How can a nanobody grip a surface made largely of β-strands, rich in isoleucine, valine and methionine and edged by glycine-rich loops? Such a site offers greasy side chains to cover and exposed backbone to hydrogen-bond. Here it belongs to a bacterial DUF3224 domain-containing protein. All structures and binding effects below come from computation, with no experimental measurement behind them.

Target: MTQHAKGSFEVKIIPQSPTTDSTLGRMDIDKTYHGDLEAHATGTMLTAMGSGQGNGVYVAVERVTGALAGKSGSFALAHKGVMDNGAQSLVITIVPESGTGALAGITGSLNIIIKDGGHFYTLDYTLPQ

Starting nanobody: QVQLQESGGGLVQAGGSLRLSCAASGTLSGNKTVGWYRQAPGKEREFVATIDSKGSTTYADSVKGRFTISRDNAKNTVYLQMNSLKPEDTAVYYCAVLDTDGLTFVDLRLYWGQGTQVTVSS

Predicted complex (target, then binder):
Amino acid sequence: MTQHAKGSFEVKIIPQSPTTDSTLGRMDIDKTYHGDLEAHATGTMLTAMGSGQGNGVYVAVERVTGALAGKSGSFALAHKGVMDNGAQSLVITIVPESGTGALAGITGSLNIIIKDGGHFYTLDYTLPQ
Amino acid sequence: QVQLQESGGGLVQAGGSLRLSCAASGTLSGNKTVGWYRQAPGKEREFVATIDSKGSTTYADSVKGRFTISRDNAKNTVYLQMNSLKPEDTAVYYCAVLDTDGLTFVDLRLYWGQGTQVTVSS
């Protein structure tokens, strides 16, 4: 049975070097999740930017550690975000078999919502019984 | 087309202080993250500090407690106050802007300045 979690998060995207190609980037991610997920996450983002504004791709992985609906553990997320002339698509999924503790066996997907300068998420997930 | 110009570098004795400035030709207002990076001879460019549009800061471990990043949106400028300088801080210092708009799928381009030399003598 799919379960639903929601809340907010803060994110820092910390650009790193090196880049020998100015169209490629590497960033560190530091996130704090609030709401149904109370957790901290760290990760890495890689970017490739196309010509002109609104063209590019990012990929990222992050490990989220804390509590989900009161269940303690961790899991990893994998992101692919695409911008194509301003049109955006984003897929964020839980990495298979990345769950630990009470979150062992977790599967699911996460969506990000931006409003009024704030970052919000929904997480649709399944845990084994 | 964001152009960045660093200033404030120079020669200073160990234990001294310098304040670097990064002036932008475009606006730094909005959802932009600005950072300072440095490159010593023969080494890769490394992260020093960042400040986001909400004023949140992050520092490399090697500079925590000695360096402070700040921004003045009215002057379109970001500063790096460097105290208790050490010879290992010797490098060309670059500022960079990550052009983000605070939305998912932001344009994650880095725009770099020309750099300013900091030399710390013992």
């Amino acid at each position: 049975m799919t379960q639903h979690a929601k809340g907010s998060f803060e994110v820092k995207i910390i650009p790193q070097s090196p880049t020998t190609d100015s169209t490629l980037g590497r960033m560190d991610i530091d996130k704090t999740y609030h709401g149904d997920l109370e957790a901290h996450a760290t990760g890495t983002m890689l970017t490739a930017m196309g010509s002109g504004q609104g063209n590019g791709v990012y990929v990222a992985v992050e490990r989220v550690t804390g509590a989900l609906a009161g269940k303690s553990g961790s899991f990893a997320l994998a992101h692919k975000g695409v911008m194509d002339n301003g049109a955006q698509s984003l897929v964020i999924t839980i990495v298979p078999e990345s769950g630990t503790g009470a979150l062992a066996g977790i599967t699911g997907s996460l969506n990000i919502i931006i409003k009024d300068g704030g970052h919000f998420y929904t997480l649709d997930y399944t845990l084994p019984q | 087309q964001v152009q960045l110009q660093e200033s404030g570098g120079g020669l200073v004795q160990a234990g001294g202080s310098l304040r670097l400035s990064c002036a932008a030709s475009g606006t730094l207002s909005g959802n932009k993250t600005v950072g300072w990076y440095r490159q010593a001879p023969g080494k890769e460019r490394e992260f020093v500090a960042t400040i986001d549009s909400k004023g949140s800061t992050t520092y490399a471990d090697s500079v925590k407690g000695r360096f402070t990043i700040s921004r003045d949106n009215a002057k379109n400028t970001v500063y790096l106050q460097m105290n208790s300088l050490k010879p290992e801080d010797t490098a060309v210092y670059y500022c960079a802007v990550l052009d983000t708009d605070g939305l998912t799928f932001v344009d994650l381009r880095l725009y770099w300045g020309q750099g300013t030399q900091v030399t710390v003598s013992s």

Numbering runs sequentially along each chain, without an antibody scheme. Every mutation is in the nanobody, and each mutant is compared with the baseline, the best design so far.

## Mutant 1

Q: What does T104V/L108I do in CDR3?

A: It is predicted to weaken binding. T104 originally lies against target I112, and L108 against target M45 and T47. The mutant cannot be placed reliably, so the cause is unclear.

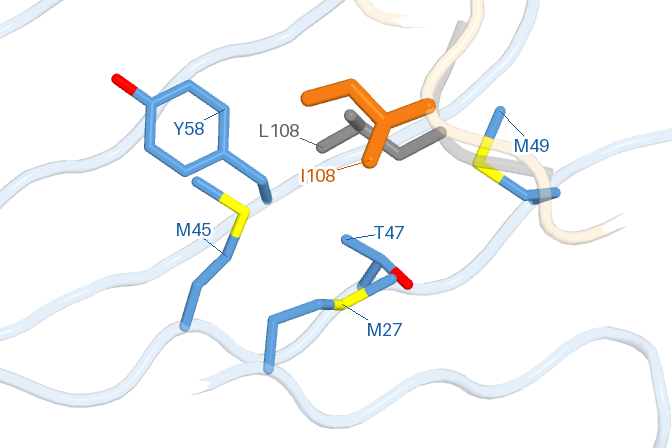
L108I beside target M45 and T47, with the old side chain gray, the new one orange and target residues blue. Dashes in these pictures mark polar contacts in a single prediction; a bond that most other predictions lack is treated as absent in the text.

## Mutant 2

Q: What about trimming CDR3 with L98V/V106A?

A: Predicted binding is weaker. L98 covers target I13 and P15, while V106 has no persistent partner. Shortening L98 may cost contact, but the mutant's placement is uncertain.

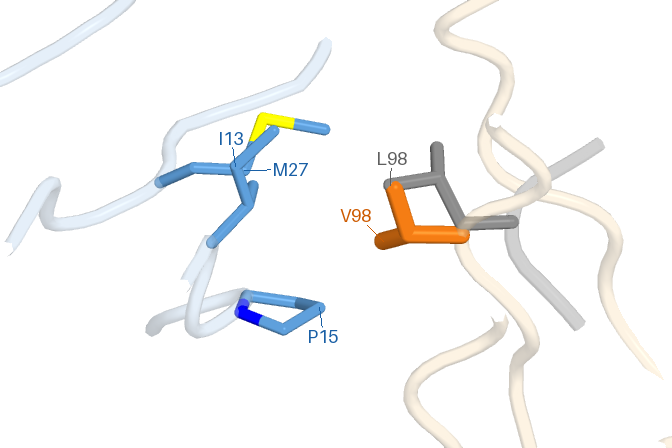
L98V near target I13, P15 and M27.

## Mutant 3

Q: How does T33R/T104N fare?

A: It is a far poorer predicted binder, with no dependable pose. T33 in CDR1 grazes target I13, and T104 meets target I112. Those greasy neighbours may suit neither a charge nor an amide.

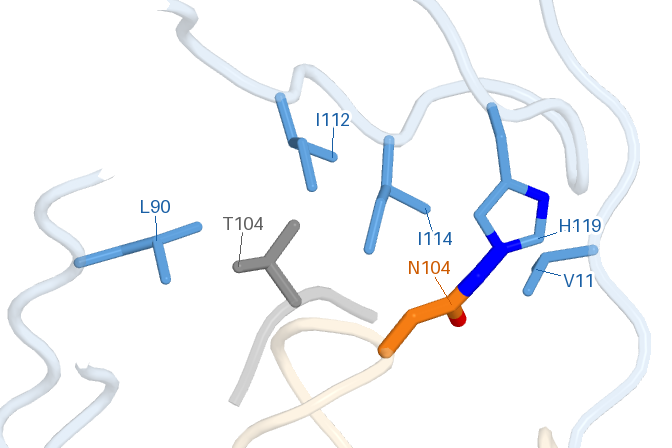
T104N near target I112 and I114.

## Mutant 4

Q: What follows from T50S/G102R?

A: The pair is predicted to destabilize the complex. T50 in CDR2 skims target I14 and P15, and G102 in CDR3 skims target I114 and H119. Such faint contacts, and an unresolved mutant pose, explain little.

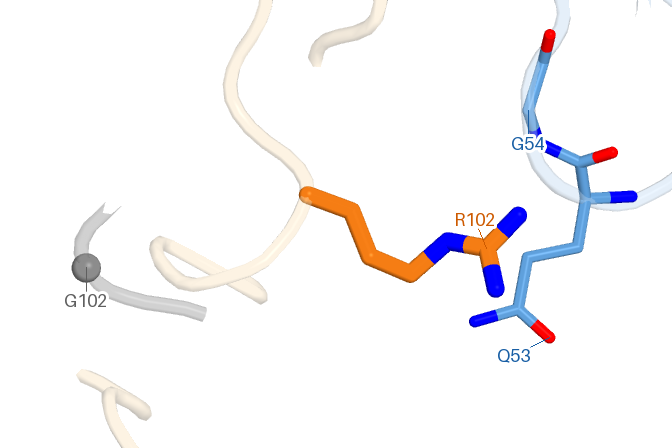
G102R, laid onto the earlier pose, near target Q53 and G54.

## Mutant 5

Q: And S56Y/G102Q?

A: Predicted binding is about the same, so the baseline stays. Y56 in CDR2 rests on target K12, which serine only brushed, while Q102 finds no partner. In the framework, Y37 gains target P18, but R45 loses its backbone hydrogen bond to target S17, perhaps cancelling the gains.

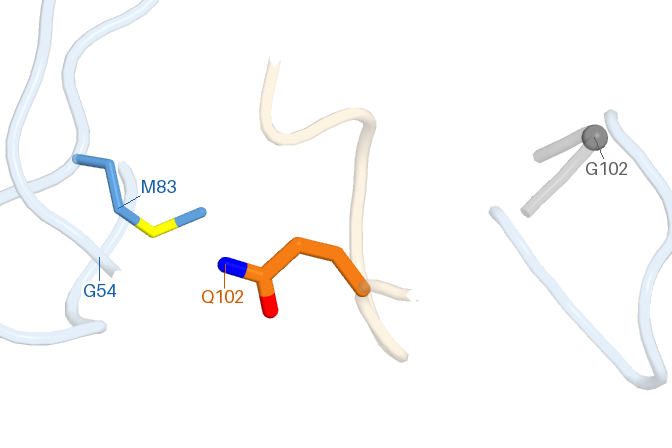
G102Q near target G54 and M83, with the old binder laid onto the new pose.

## Mutant 6

Q: What does D101P do in CDR3?

A: It is predicted to strengthen binding and becomes the baseline. Neither residue steadily touches the target, yet the pose shifts. L103 gains target G117 and a backbone hydrogen bond to target H119, and F105 reaches target F9. T104, F105 and L108 let go of target I112, M83 and T47, respectively. Proline restricts the backbone, so it may act by shaping the loop.

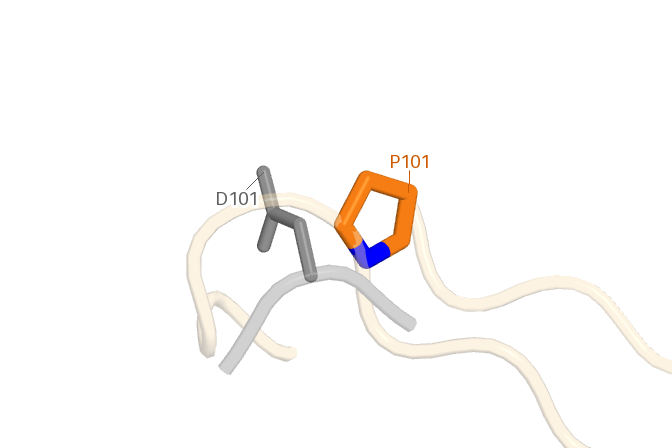
D101P, with no target residue close enough to draw.

## Mutant 7

Q: How does F105Y/V106A compare?

A: It is level by the score and is not kept. Y105 hydrogen-bonds to target H119 but loses target F9, V11 and I112. A106 forms a backbone-to-backbone hydrogen bond with target V57, while L103 loses its own bond to target H119. New polar contacts seem to offset lost ones.

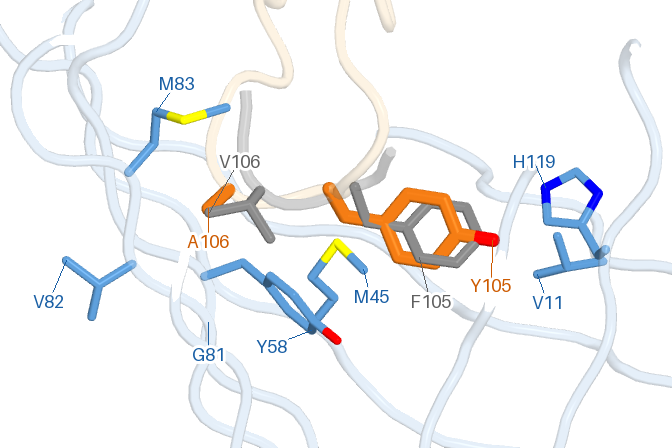
F105Y/V106A among target V11, M45, Y58, M83 and H119.

## Mutant 8

Q: What happens with L98E/L110T?

A: Predicted binding is much weaker, and no reliable pose emerges. In the baseline, these CDR3 leucines cover target I13, P15 and M27. Polar groups would probably shed water there without finding partners.

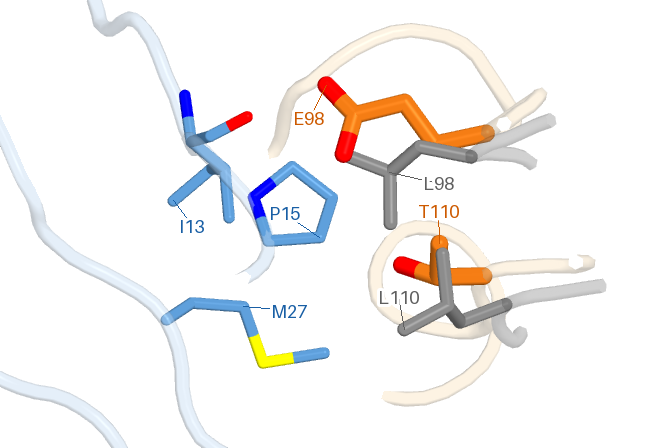
L98E/L110T near target I13, P15 and M27.

## Mutant 9

Q: What about L98M/L110Q at the same positions?

A: This is a far poorer predicted binder, again of uncertain placement. Methionine stays greasy beside target I13, whereas glutamine brings an amide toward target P15 and M27. That mismatch is plausible, though neither mutation is tested alone.

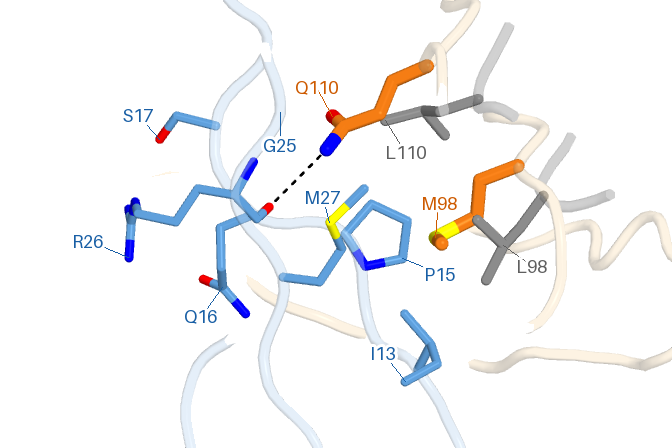
L98M/L110Q near target I13, P15 and M27.

## Mutant 10

Q: What is the effect of F105I?

A: It is predicted to weaken binding. Isoleucine keeps target I13, M45 and Y58 but loses the ring's contacts with target F9, V11, I112 and H119. V106 picks up target L90, apparently too little compensation. The pocket seems to need an aromatic ring's reach.

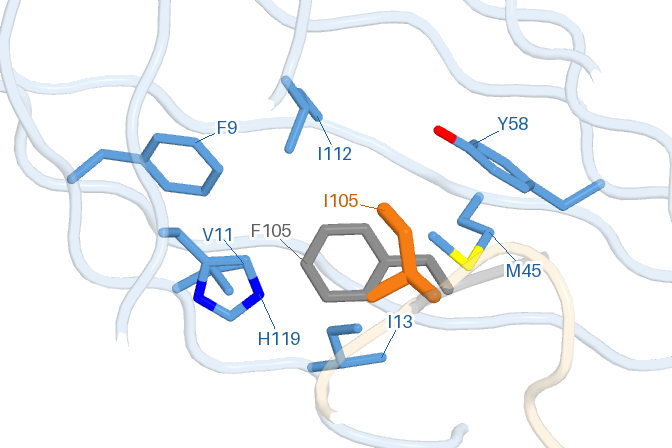
F105I amid target F9, V11, I13, M45, Y58, I112 and H119.

## Mutant 11

Q: How does T58N/L110Y turn out?

A: It is far inferior by the score, with no trustworthy pose. T58 in CDR2 only grazes target K12, whereas L110 sits against target P15 and M27. Tyrosine may be too bulky there.

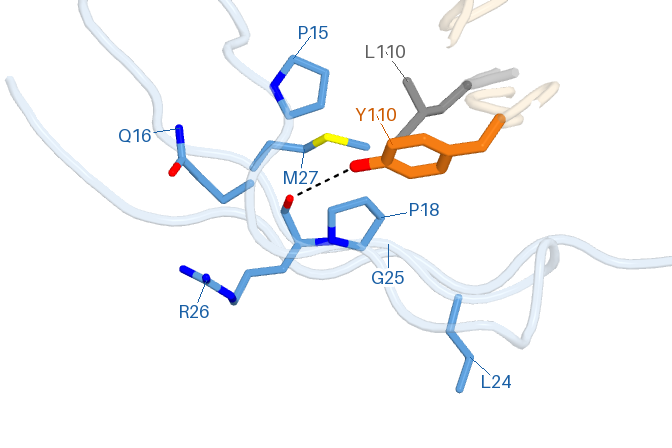
L110Y near target P15 and M27.

## Mutant 12

Q: What do the arginines of L103R/L108R do?

A: They are predicted to destabilize the complex greatly. R103 loses leucine's contacts with target I114, G117 and H119, including the backbone hydrogen bond. R108 settles on target M45, but F105 slips from target F9, V11 and I13. Charges flanking the ring may dislodge it.

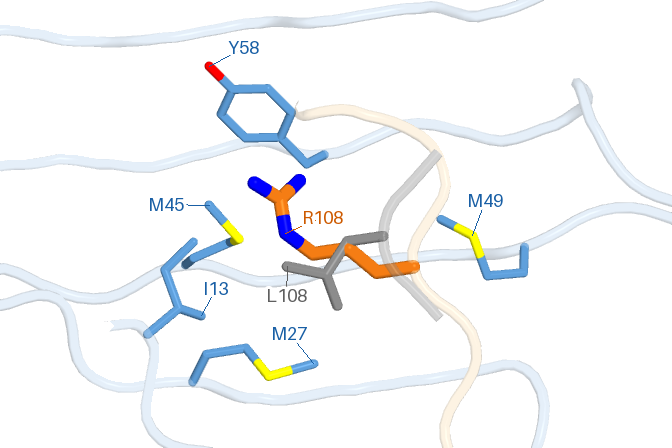
L108R near target I13, M27, M45 and M49.

## Mutant 13

Q: What comes of R109F in CDR3?

A: Predicted binding is much weaker, and the pose is unresolved. R109 lies along target M49 and, in the starting design, hydrogen-bonds to target G50 and G52 backbone. Phenylalanine's ring cannot donate such bonds, which may explain the loss.

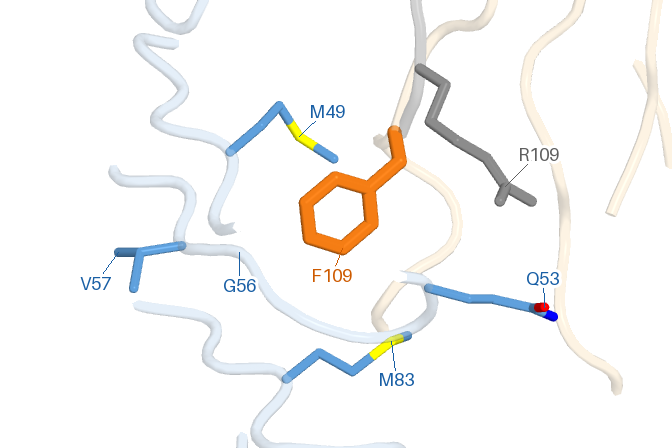
R109F near target M49, Q53 and G56.

## Mutant 14

Q: And T33S/T104V?

A: It is far inferior by the score. Position 33 has no lasting contact either way. V104 trades threonine's hydrogen bond to target Q88 for contact with target I112 and I114. That bond may matter in this baseline, or T33 may support the loops.

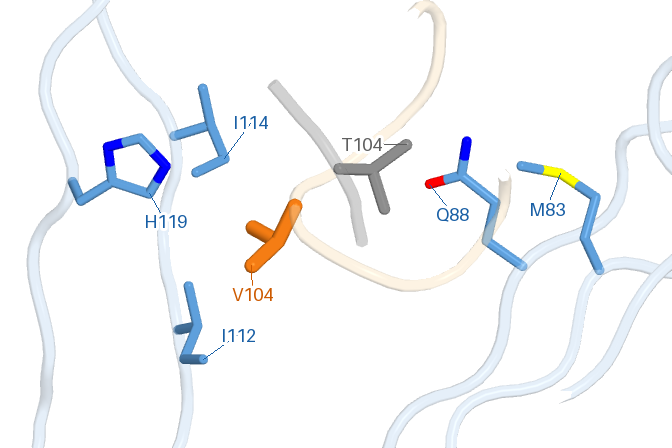
T104V near target Q88, I112 and I114.

## Mutant 15

Q: What results from V106A/L110V?

A: This better predicted binder becomes the baseline. A106 keeps target G81, V82 and M83 while releasing target Y58 and Q88. V110 retains target P15 and M27, and T104 gains target M83. Smaller nonpolar side chains may let the loop seat more comfortably, though the credit cannot be divided.

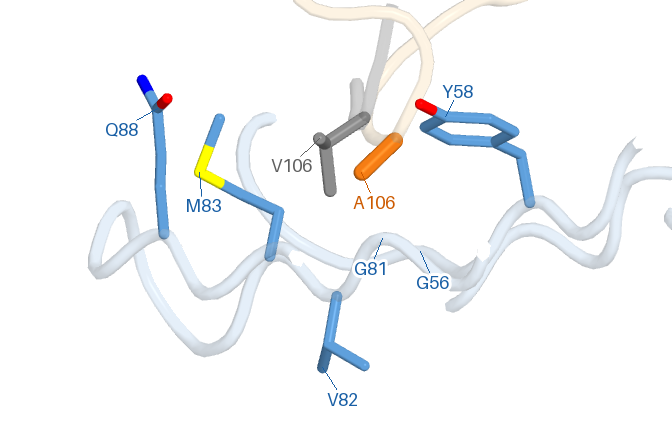
V106A near target Y58, G81, V82 and M83.

## Mutant 16

Q: How does D107E/R109N fare in CDR3?

A: It is predicted to weaken binding sharply, leaving no credible pose. In the baseline, D107 hydrogen-bonds to target G54 backbone, and R109 to that of target G50, G52 and N55. Asparagine is probably too short to replace arginine, though E107 may contribute.

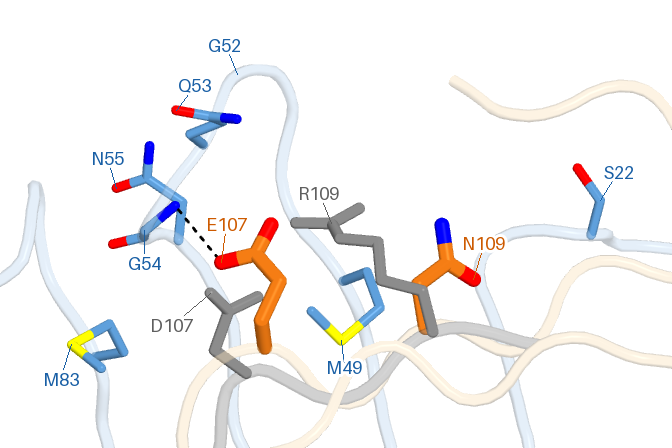
D107E/R109N near target M49, G52, G54 and N55.

## Mutant 17

Q: What does T104V/L108I do on the present baseline?

A: It is predicted to stabilize the complex and is carried forward. Both keep their contacts, V104 adding target Q88 to M83, and I108 adding target T47 to I13. F105 also gains target I112. This pair was inferior by the score in mutant 1, so its value evidently depends on the intervening mutations.

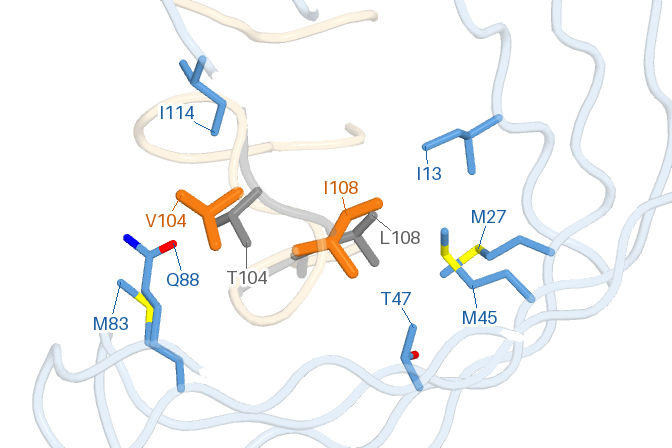
T104V/L108I near target I13, T47, M83 and Q88.

## Mutant 18

Q: What about L98V/D107R?

A: Predicted binding is stronger, and both mutations are kept. V98 holds target I13 and exchanges target M27 for P15. R107 lies against target G54 and M83 without aspartate's hydrogen bond. P101, V104 and A106 each lose a contact, so the contacts do not explain the gain.

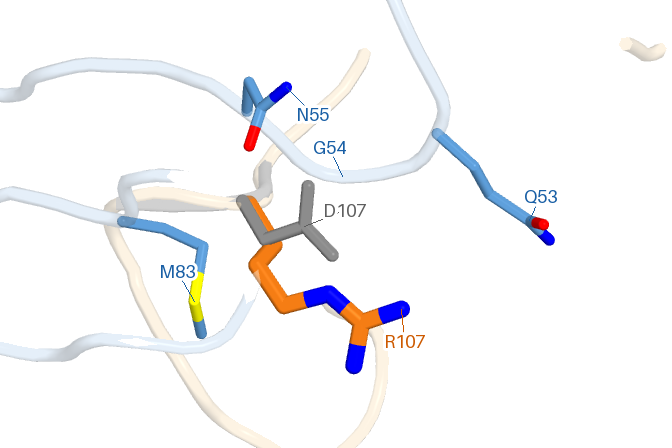
D107R near target Q53, G54, N55 and M83.

## What the target wants

The best design is mutant 18, carrying L98V/D101P/T104V/V106A/D107R/L108I/L110V. It is a far better predicted binder than the start, with a confidently modelled interface.

Final nanobody: QVQLQESGGGLVQAGGSLRLSCAASGTLSGNKTVGWYRQAPGKEREFVATIDSKGSTTYADSVKGRFTISRDNAKNTVYLQMNSLKPEDTAVYYCAVVDTPGLVFARIRVYWGQGTQVTVSS

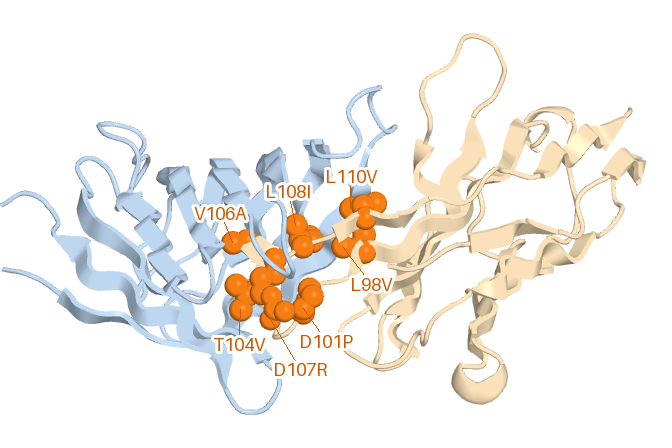
The final complex, with the target pale blue, the binder pale orange and side chains that differ from the start as orange spheres.

The predictions favor an interface carried by CDR3, with an aromatic ring at 105 reaching target F9, V11, I13, M45, Y58 and I112. They favor leucine at 103, whose backbone bonds to target H119, arginine at 109 beside target M49 and loop backbone, and proline at 101.

Around these, compact nonpolar residues do well in combination: V98, I108 and V110 over target I13, P15, M27 and T47, and V104 and A106 by target V82, M83 and Q88. Position 107 accepts arginine. Framework Y37, R45, F47 and W112 cover the target's I14 to P18 stretch.

The predictions argue against removing the ring at 105 or the arginine at 109. Judging from paired mutations, they also disfavor charges at 98, 103 and 108, and polar or bulky residues at 110.